Scientist: How does a small helical protein grip a surface where leucines, alanines and glycines lie among charged and polar side chains? That is the problem at this site on an ABM domain-containing protein from Verrucomicrobiota.

The target is: MSQPAVSIHPYFKVHPGKLEAARALLPKFVEKTTSEPGCVFYEFTIHGDVVFCREAYTNAEGALAHLQNVGDILAEMLKLSDLIRLELHGPEQELEKLQGPLADLKPEWFVYETGLRK

The starting binder, 68 residues long, is: QNSSELKRIFIAVLIQIILFLAKKDKKFTKEDFDDIFKKVQKALKKNKITPTKKEIRRIIRIALKALQ

Here is the predicted structure of the unmutated complex.
């Protein structure tokens, strides 16, 4: 059976006056992500000046492929915002594969405990 | 296996460059390349990988091209 997804939860605190520019990047992120076979869902939500993404991948490889695929847009986003929090959720075995490559983003790691998927 | 490990290394390099570019208002200089080289070398050693200097430079150039 399929294992629980690897999900990524970035919190981008947008710099004063930059919200419209940051919002303009979001459709570009979505367009680039459409081609990723490892993407399960990919959704931006906004609370004030914080842009959040609900995103999930089938495994660590899918998560890594996503970061490569959108890396150019991510660089532009980080010129407009600060990544004030990043959460990685998933099975311990998959998160272990991500600890090295993602270390400099300073993620908080949430190891899968239990859940339901329909 | 080797392909999976190489991908993880490449992403680590890519993230270093992304973080660098996010803070840079100017074009990427030779000094910037040398700074990234040192950080990549340190990260690879931490992951038990000791590529040649030529290989490190190649990885960095490929990652820079992917972001431009």
């Amino acid at each position: 059976m399929s294992q629980p997804a690897v999900s990524i939860h970035p919190y981008f605190k947008v710099h004063p006056g930059k919200l419209e520019a940051a919002r303009a990047l979001l459709p570009k992120f979505v367009e680039k992500t459409t081609s990723e076979p490892g993407c399960v869902f990919y959704e931006f939500t906004i609370h004030g000046d914080v842009v959040f993404c609900r995103e999930a991948y089938t495994n660590a490889e899918g998560a890594l492929a996503h970061l490569q695929n959108v890396g150019d847009i991510l660089a532009e986003m980080l010129k407009l915002s600060d990544l004030i929090r990043l959460e990685l959720h998933g099975p311990e075995q998959e998160l272990e594969k991500l600890q090295g490559p993602l270390a400099d983003l300073k993620p908080e790691w949430f190891v899968y405990e239990t859940g339901l998927r329909k | 296996q080797n392909s999976s490990e190489l991908k993880r290394i490449f992403i680590a390099v890519l993230i270093q460059i992304i973080l660098f570019l996010a803070k840079k208002d100017k074009k990427f200089t030779k000094e910037d390349f040398d700074d990234i080289f040192k950080k990549v070398q340190k990260a690879l050693k931490k992951n038990k990988i000791t590529p040649t200097k030529k290989e490190i430079r190649r990885i960095i150039r490929i990652a820079l091209k992917a972001l431009q």

Colleague: It has to bury nonpolar surface without stranding polar groups. Initially the binder's first helix runs along target residues from L64 to L78 and from K97 to L105, while its third helix reaches target G71. All the structures and binding changes here come from computer prediction, with nothing measured in a lab.

Scientist: The first step is K7->M, in helix 1. What happens?

Colleague: Predicted binding is about the same, so the starting binder remains the working design. Lysine only grazes target A65 and Q68, whereas methionine rests against L64 and Q68. A nonpolar chain suits that leucine, but brings no evident advantage.

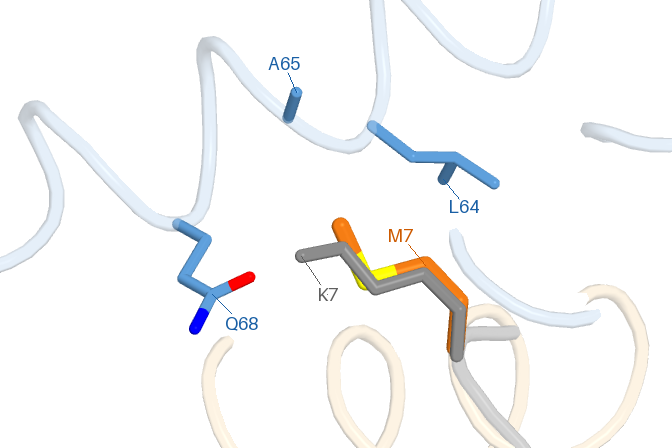
K7->M near target L64, A65 and Q68, with the old side chain gray, the new one orange and target residues blue. Here and below, any dashes link polar atoms that lie close in one sampled model; the description keeps to bonds found in a majority of the models.

Scientist: And R8->Q/L14->I, both in helix 1?

Colleague: The pair is predicted to leave binding essentially unchanged, and isn't kept. Arginine lies against target K97 and P101, and the shorter glutamine retains only P101. Isoleucine gives up leucine's contact with target Q68 and just brushes target L67. Small gains and losses elsewhere may cancel out.

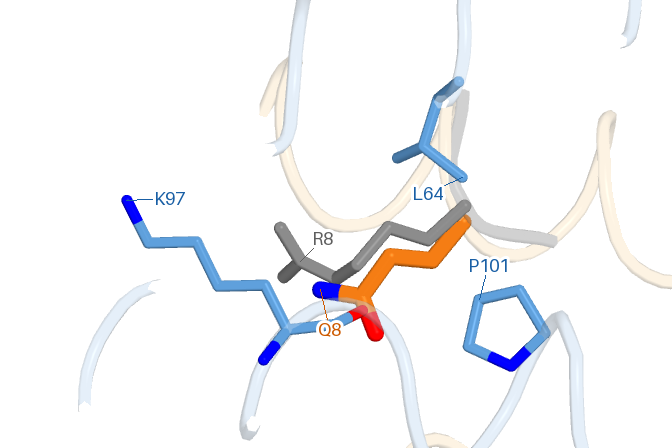
R8->Q with target L64, K97 and P101.

Scientist: What about L14->I/Q16->L?

Colleague: That is predicted to impair binding, so it is dropped. Position 14 still meets target Q68, but leucine at 16 sits against target D104 without glutamine's hydrogen bond. A greasy group beside a carboxylate could be costly, though neither edit is isolated.

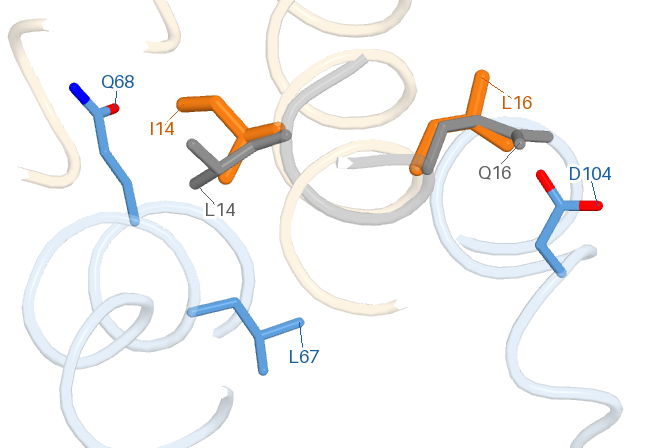
L14->I/Q16->L with target L67, Q68 and D104.

Scientist: Next is F10->Y/L67->V, in helices 1 and 3.

Colleague: Together they are predicted to improve binding greatly, and this becomes the working design. Tyrosine keeps the ring against target Q68 and adds a hydroxyl. The shorter valine lies against target D72, where leucine met G71. Binder I11 also gains target L67, while binder L14 loosens from Q68. The helices may settle more snugly, but I can't divide the credit between the edits.

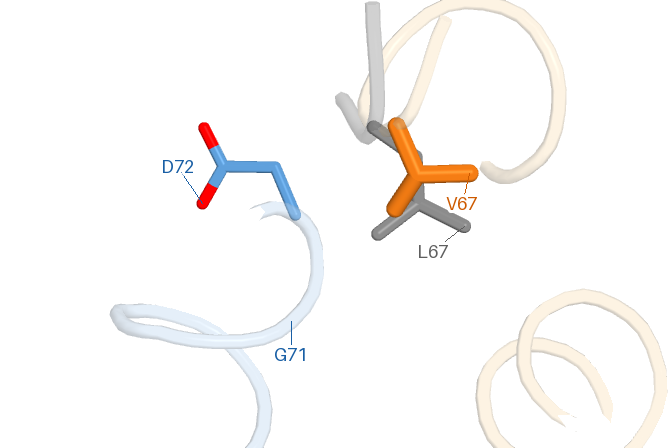
L67->V with target G71 and D72.

Scientist: How does I18->Y fare, midway along helix 1?

Colleague: It is predicted to impair binding severely, and is discarded. Isoleucine nestles against target G71, L74 and A75. With tyrosine, the binder can't be placed reliably at all. I infer that this close-fitting, nonpolar patch has no room for a long ring with a polar tip.

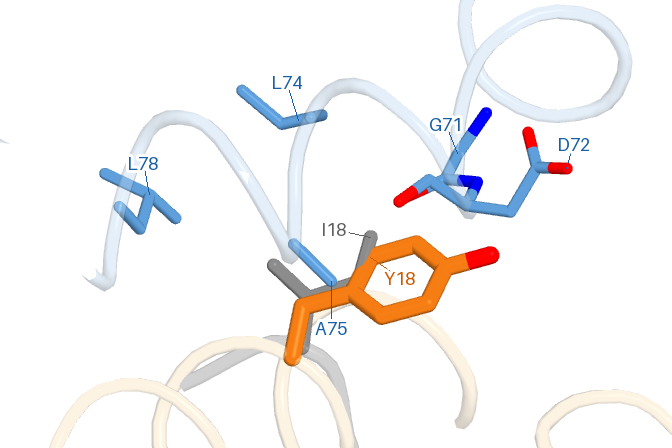
I18->Y with target G71, D72, L74, A75 and L78.

Scientist: Then Y10->R/L14->S?

Colleague: Again the pair is predicted to impair binding severely, and we keep the working design. Y10 covers target Q68, and L14 skims target L67, Q68 and G71. Afterwards the binder's position is too uncertain to read contacts from. Losing both the ring and the leucine may strip away too much nonpolar surface, and serine also favors a helix less.

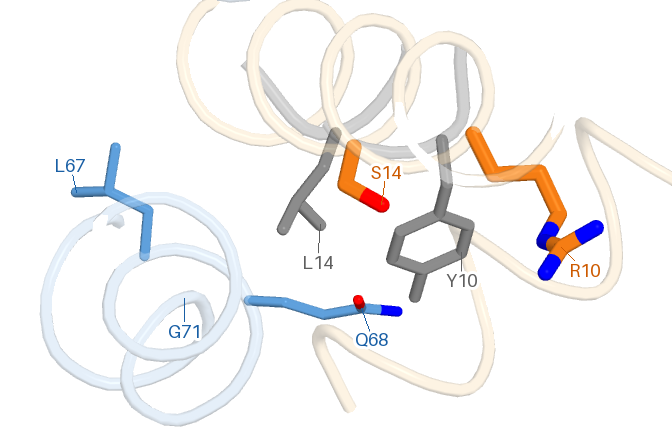
Y10->R/L14->S with target L67, Q68 and G71.

Scientist: What comes of L19->F/L44->F, in helices 1 and 2?

Colleague: These are predicted to impair binding, so both leucines stay. Position 19 moves from target D104 to L78 and L105, and position 44 adds P101 to its contact with G100. Those look like good partners for phenylalanine, so the contacts don't explain the loss.

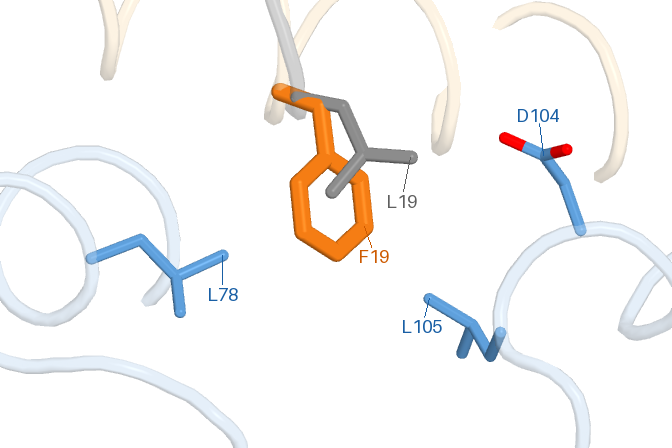
L19->F with target L78, D104 and L105.

Scientist: And Y10->Q/K39->H, spanning the same two helices?

Colleague: That combination is predicted to impair binding sharply and isn't retained. Tyrosine's contact with target Q68 disappears, as does lysine's faint one with D104, and neither replacement holds on to the target. Both steps that remove the ring at 10 lose heavily, suggesting its flat face matters, though each includes another edit.

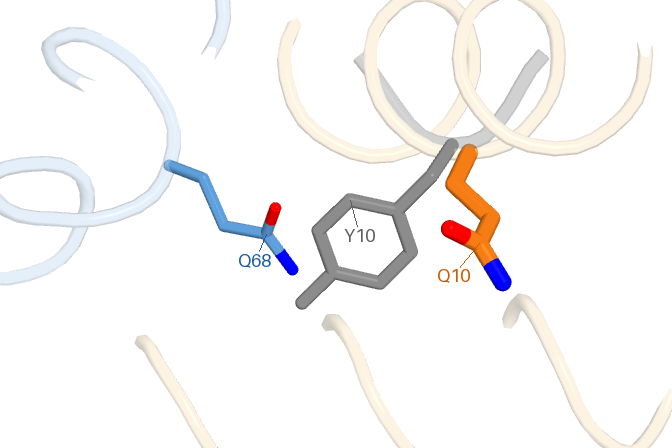
Y10->Q with target Q68.

Scientist: Take L44->A/V67->N.

Colleague: They are predicted to impair binding by a wide margin, so neither is carried forward. Alanine falls short of target G100, which leucine reaches. Asparagine only skirts G71, D72 and A75, where valine sits firmly against D72. Two nonpolar supports go at once, and either could account for the loss.

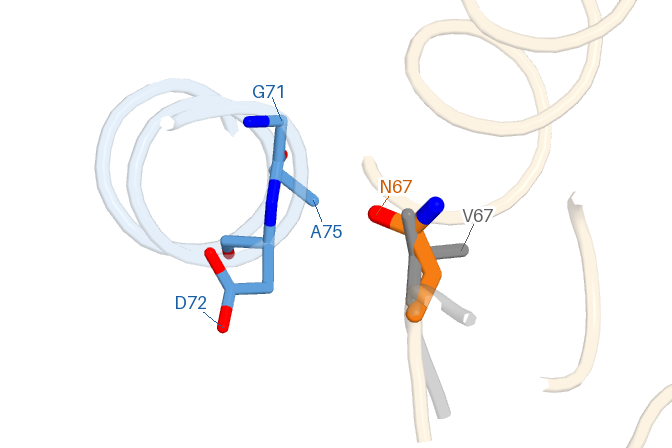
V67->N with target G71, D72 and A75.

Scientist: What about K39->A/A43->G, both in helix 2?

Colleague: This is predicted to impair binding and is set aside. K39 lightly touches target D104, and A43 is at the fringe of G100, A103 and D104. Both replacements lose those slim contacts. Glycine may loosen the helix, or lysine's attraction to the aspartate may be missed.

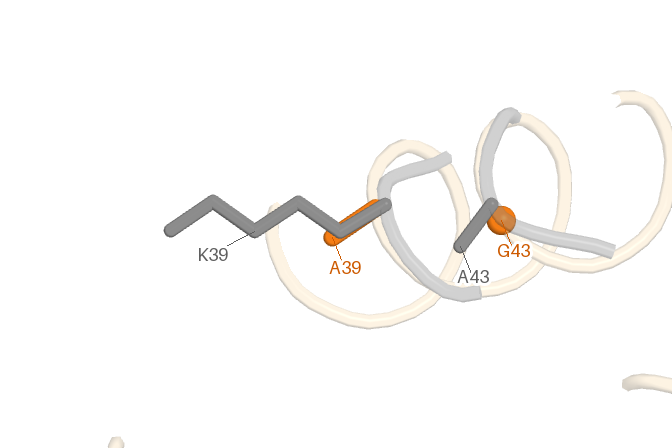
K39->A/A43->G, with the old binder laid onto the new pose and no target residue close enough to draw.

Scientist: Now K7->Q.

Colleague: Glutamine is predicted to improve binding, and joins Y10 and V67 in the working design. By this stage lysine lies against target L64 and hydrogen-bonds to Q68. Glutamine keeps L64 but bonds to the backbone of E61 instead, while binder I15 loses target L102. Methionine also removed the charge, without benefit in the starting binder, so the amide's backbone bond is a plausible explanation.

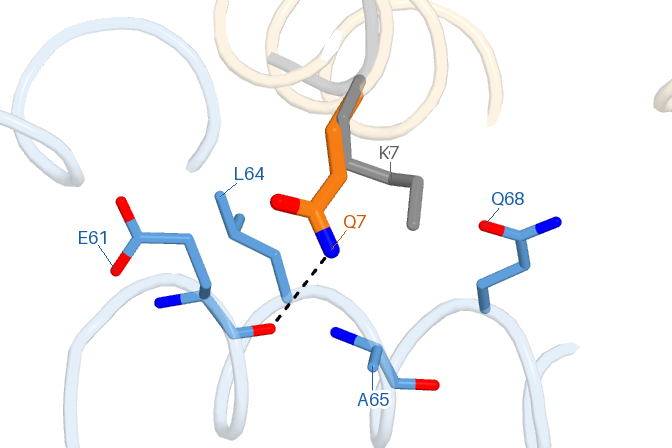
K7->Q with target E61, L64, A65 and Q68.

Scientist: Does I11->V, a turn further along, change anything?

Colleague: It is predicted to have little effect on binding, and isoleucine stays. Valine keeps target L64, L67 and P101 and loses only Q68. A branched nonpolar side chain seems adequate here even when one carbon shorter.

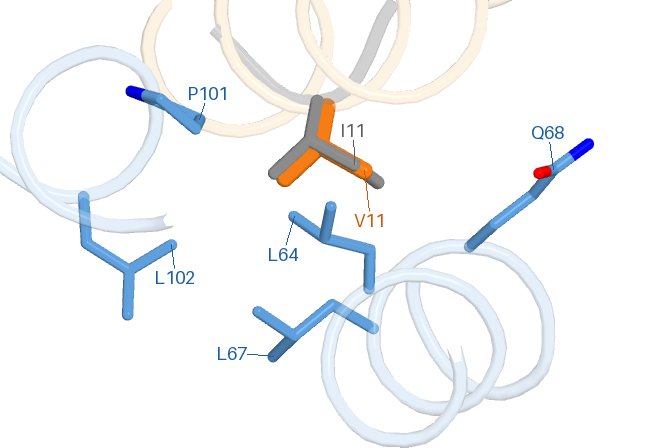
I11->V with target L64, L67, Q68, P101 and L102.

Scientist: And A66->Q, in helix 3?

Colleague: Predicted binding holds level, so the working design stands. Alanine scarcely reaches target D72, while glutamine hydrogen-bonds to the backbone of Q68. At the edge of the site, that bond may merely replace one to water.

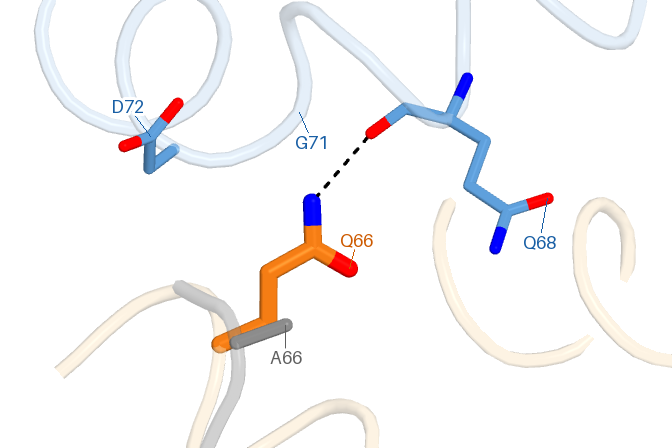
A66->Q with target Q68, G71 and D72.

Scientist: What does A43->H do?

Colleague: Histidine is predicted to impair binding, so alanine remains. The ring presses against target G100, which alanine only grazes. Meanwhile binder K46 loses target A103, and binder N47 loses its hydrogen bonds to the backbone of E96 and G100. The extra bulk may push helix 2 out of position.

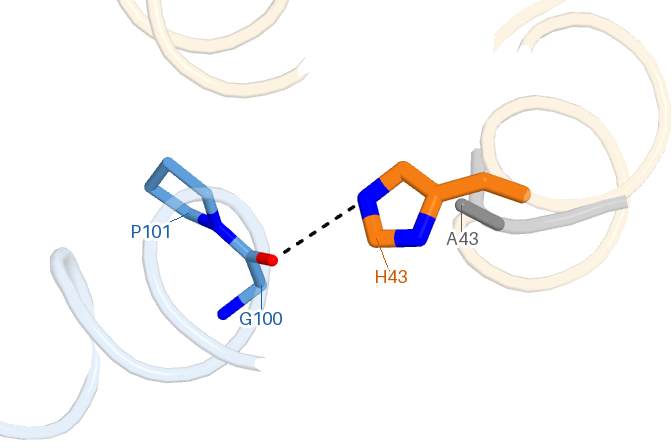
A43->H with target G100 and P101, the old binder laid onto the new pose.

Scientist: How about Q16->I/A66->Q?

Colleague: The pair is predicted to make no real difference to binding, and isn't adopted. Isoleucine gives up the hydrogen bond to target D104, and Q66 again bonds to the backbone of Q68. So the D104 bond seems dispensable in this setting. The same K46 and N47 contacts vanish here too, so their loss alone doesn't explain the histidine result.

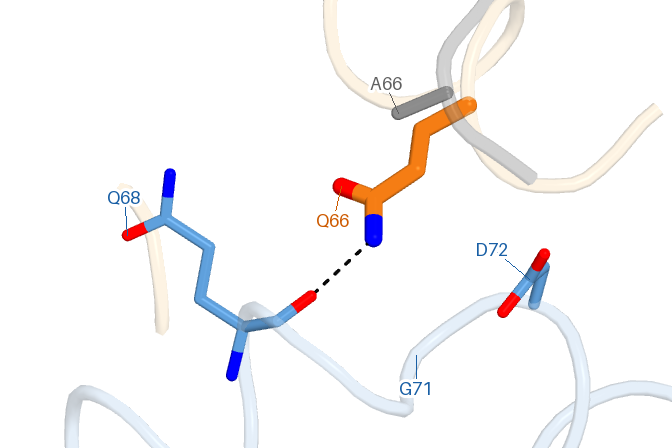
A66->Q with target Q68, G71 and D72.

Scientist: What about N47->Y, in helix 2?

Colleague: Binding is predicted to stay much as it is, and asparagine is retained. Tyrosine keeps the backbone bonds to target E96 and G100, adds one to K97, and spreads over those residues and P101. The contacts don't reveal why this broader footprint earns nothing.

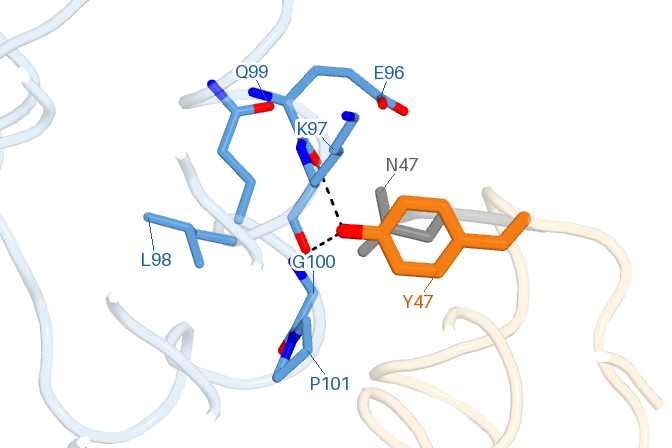
N47->Y with target E96, K97, L98, Q99, G100 and P101.

Scientist: And A22->L, far along helix 1?

Colleague: It is predicted to be neutral for binding, so alanine stays. Leucine extends the contact from target L78 to K79, but binder I18 loses G71 and binder L19 loses L105. The added reach may be offset by poorer seating nearby.

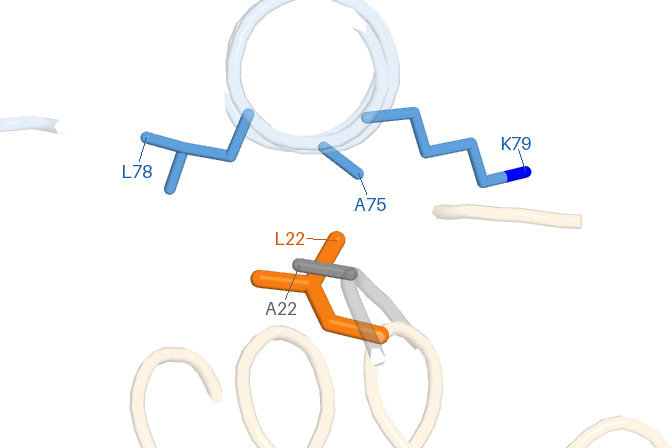
A22->L with target A75, L78 and K79.

Scientist: What happens with N47->S?

Colleague: No appreciable change in binding is predicted, and the working design is unaltered. Serine loses both backbone bonds and only brushes target Q99 and G100. With tyrosine also neutral, position 47 looks permissive.

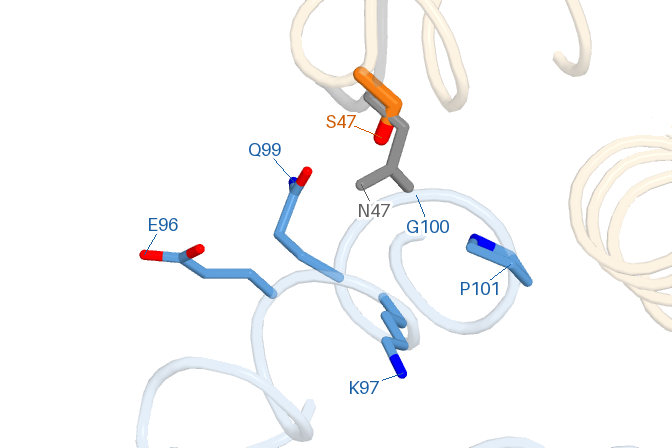
N47->S with target E96, K97, Q99, G100 and P101.

Scientist: And K46->M/V67->K?

Colleague: These are predicted to impair binding heavily, and are dropped. Position 46 shifts from target A103 to Q99. Lysine at 67 still touches D72 but loses valine's contact with G71, and shows no salt bridge to the aspartate. Alongside the asparagine result, this suggests a compact nonpolar residue suits 67, although both replacements came with another edit.

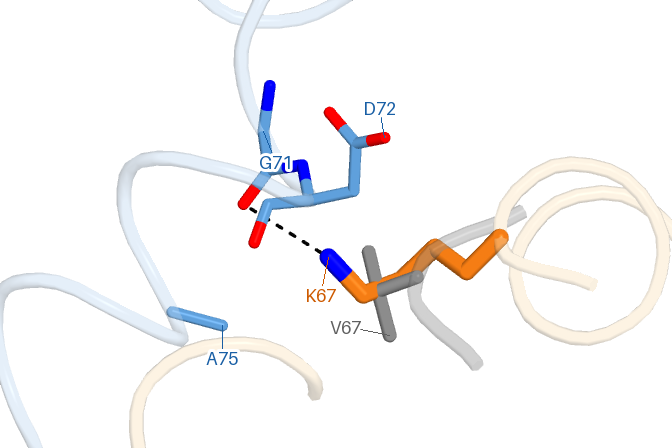
V67->K with target G71, D72 and A75.

Scientist: Which design comes out best overall?

Colleague: The one carrying K7->Q/F10->Y/L67->V. It is predicted to bind far better than the starting binder, and its modelled interface is confident.

Its sequence is: QNSSELQRIYIAVLIQIILFLAKKDKKFTKEDFDDIFKKVQKALKKNKITPTKKEIRRIIRIALKAVQ

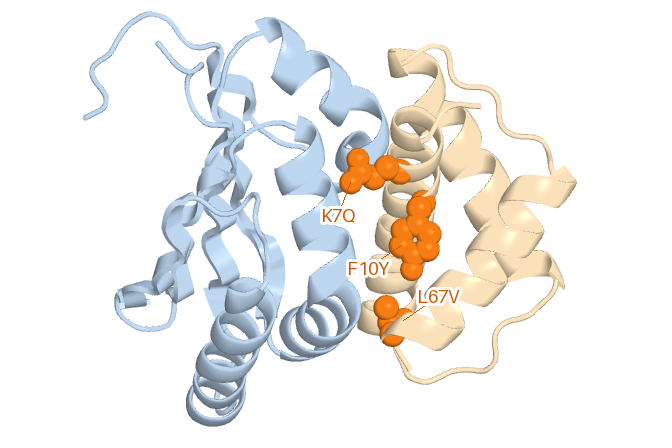
The whole final complex, with the target pale blue, the binder pale orange and the side chains that differ from the start as orange spheres.

Scientist: So what does this target want from a binder?

Colleague: The predictions favor a nonpolar stripe along helix 1. Binder I11, or valine there, bridges target L64, L67 and P101; I15 and L19 meet L105; I18 fits against G71, L74 and A75; and A22 reaches L78. Around that stripe they favor glutamine at 7 for the backbone of target E61 and an aromatic ring at 10 over Q68. From the other helices, they favor alanine at 43, leucine at 44 near target G100 and P101, and valine at 67 against G71 and D72. The evidence for 10, 44 and 67 comes from paired edits, and 15 was never varied.

They disfavor tyrosine at 18 and histidine at 43. Less certainly, they argue against polar replacements at 10 and 67, glycine at 43, and phenylalanines at 19 and 44 together. Extra contacts at 22, 47 or 66 bring no predicted gain, so the fit of the central side chains appears to matter more than a wider footprint.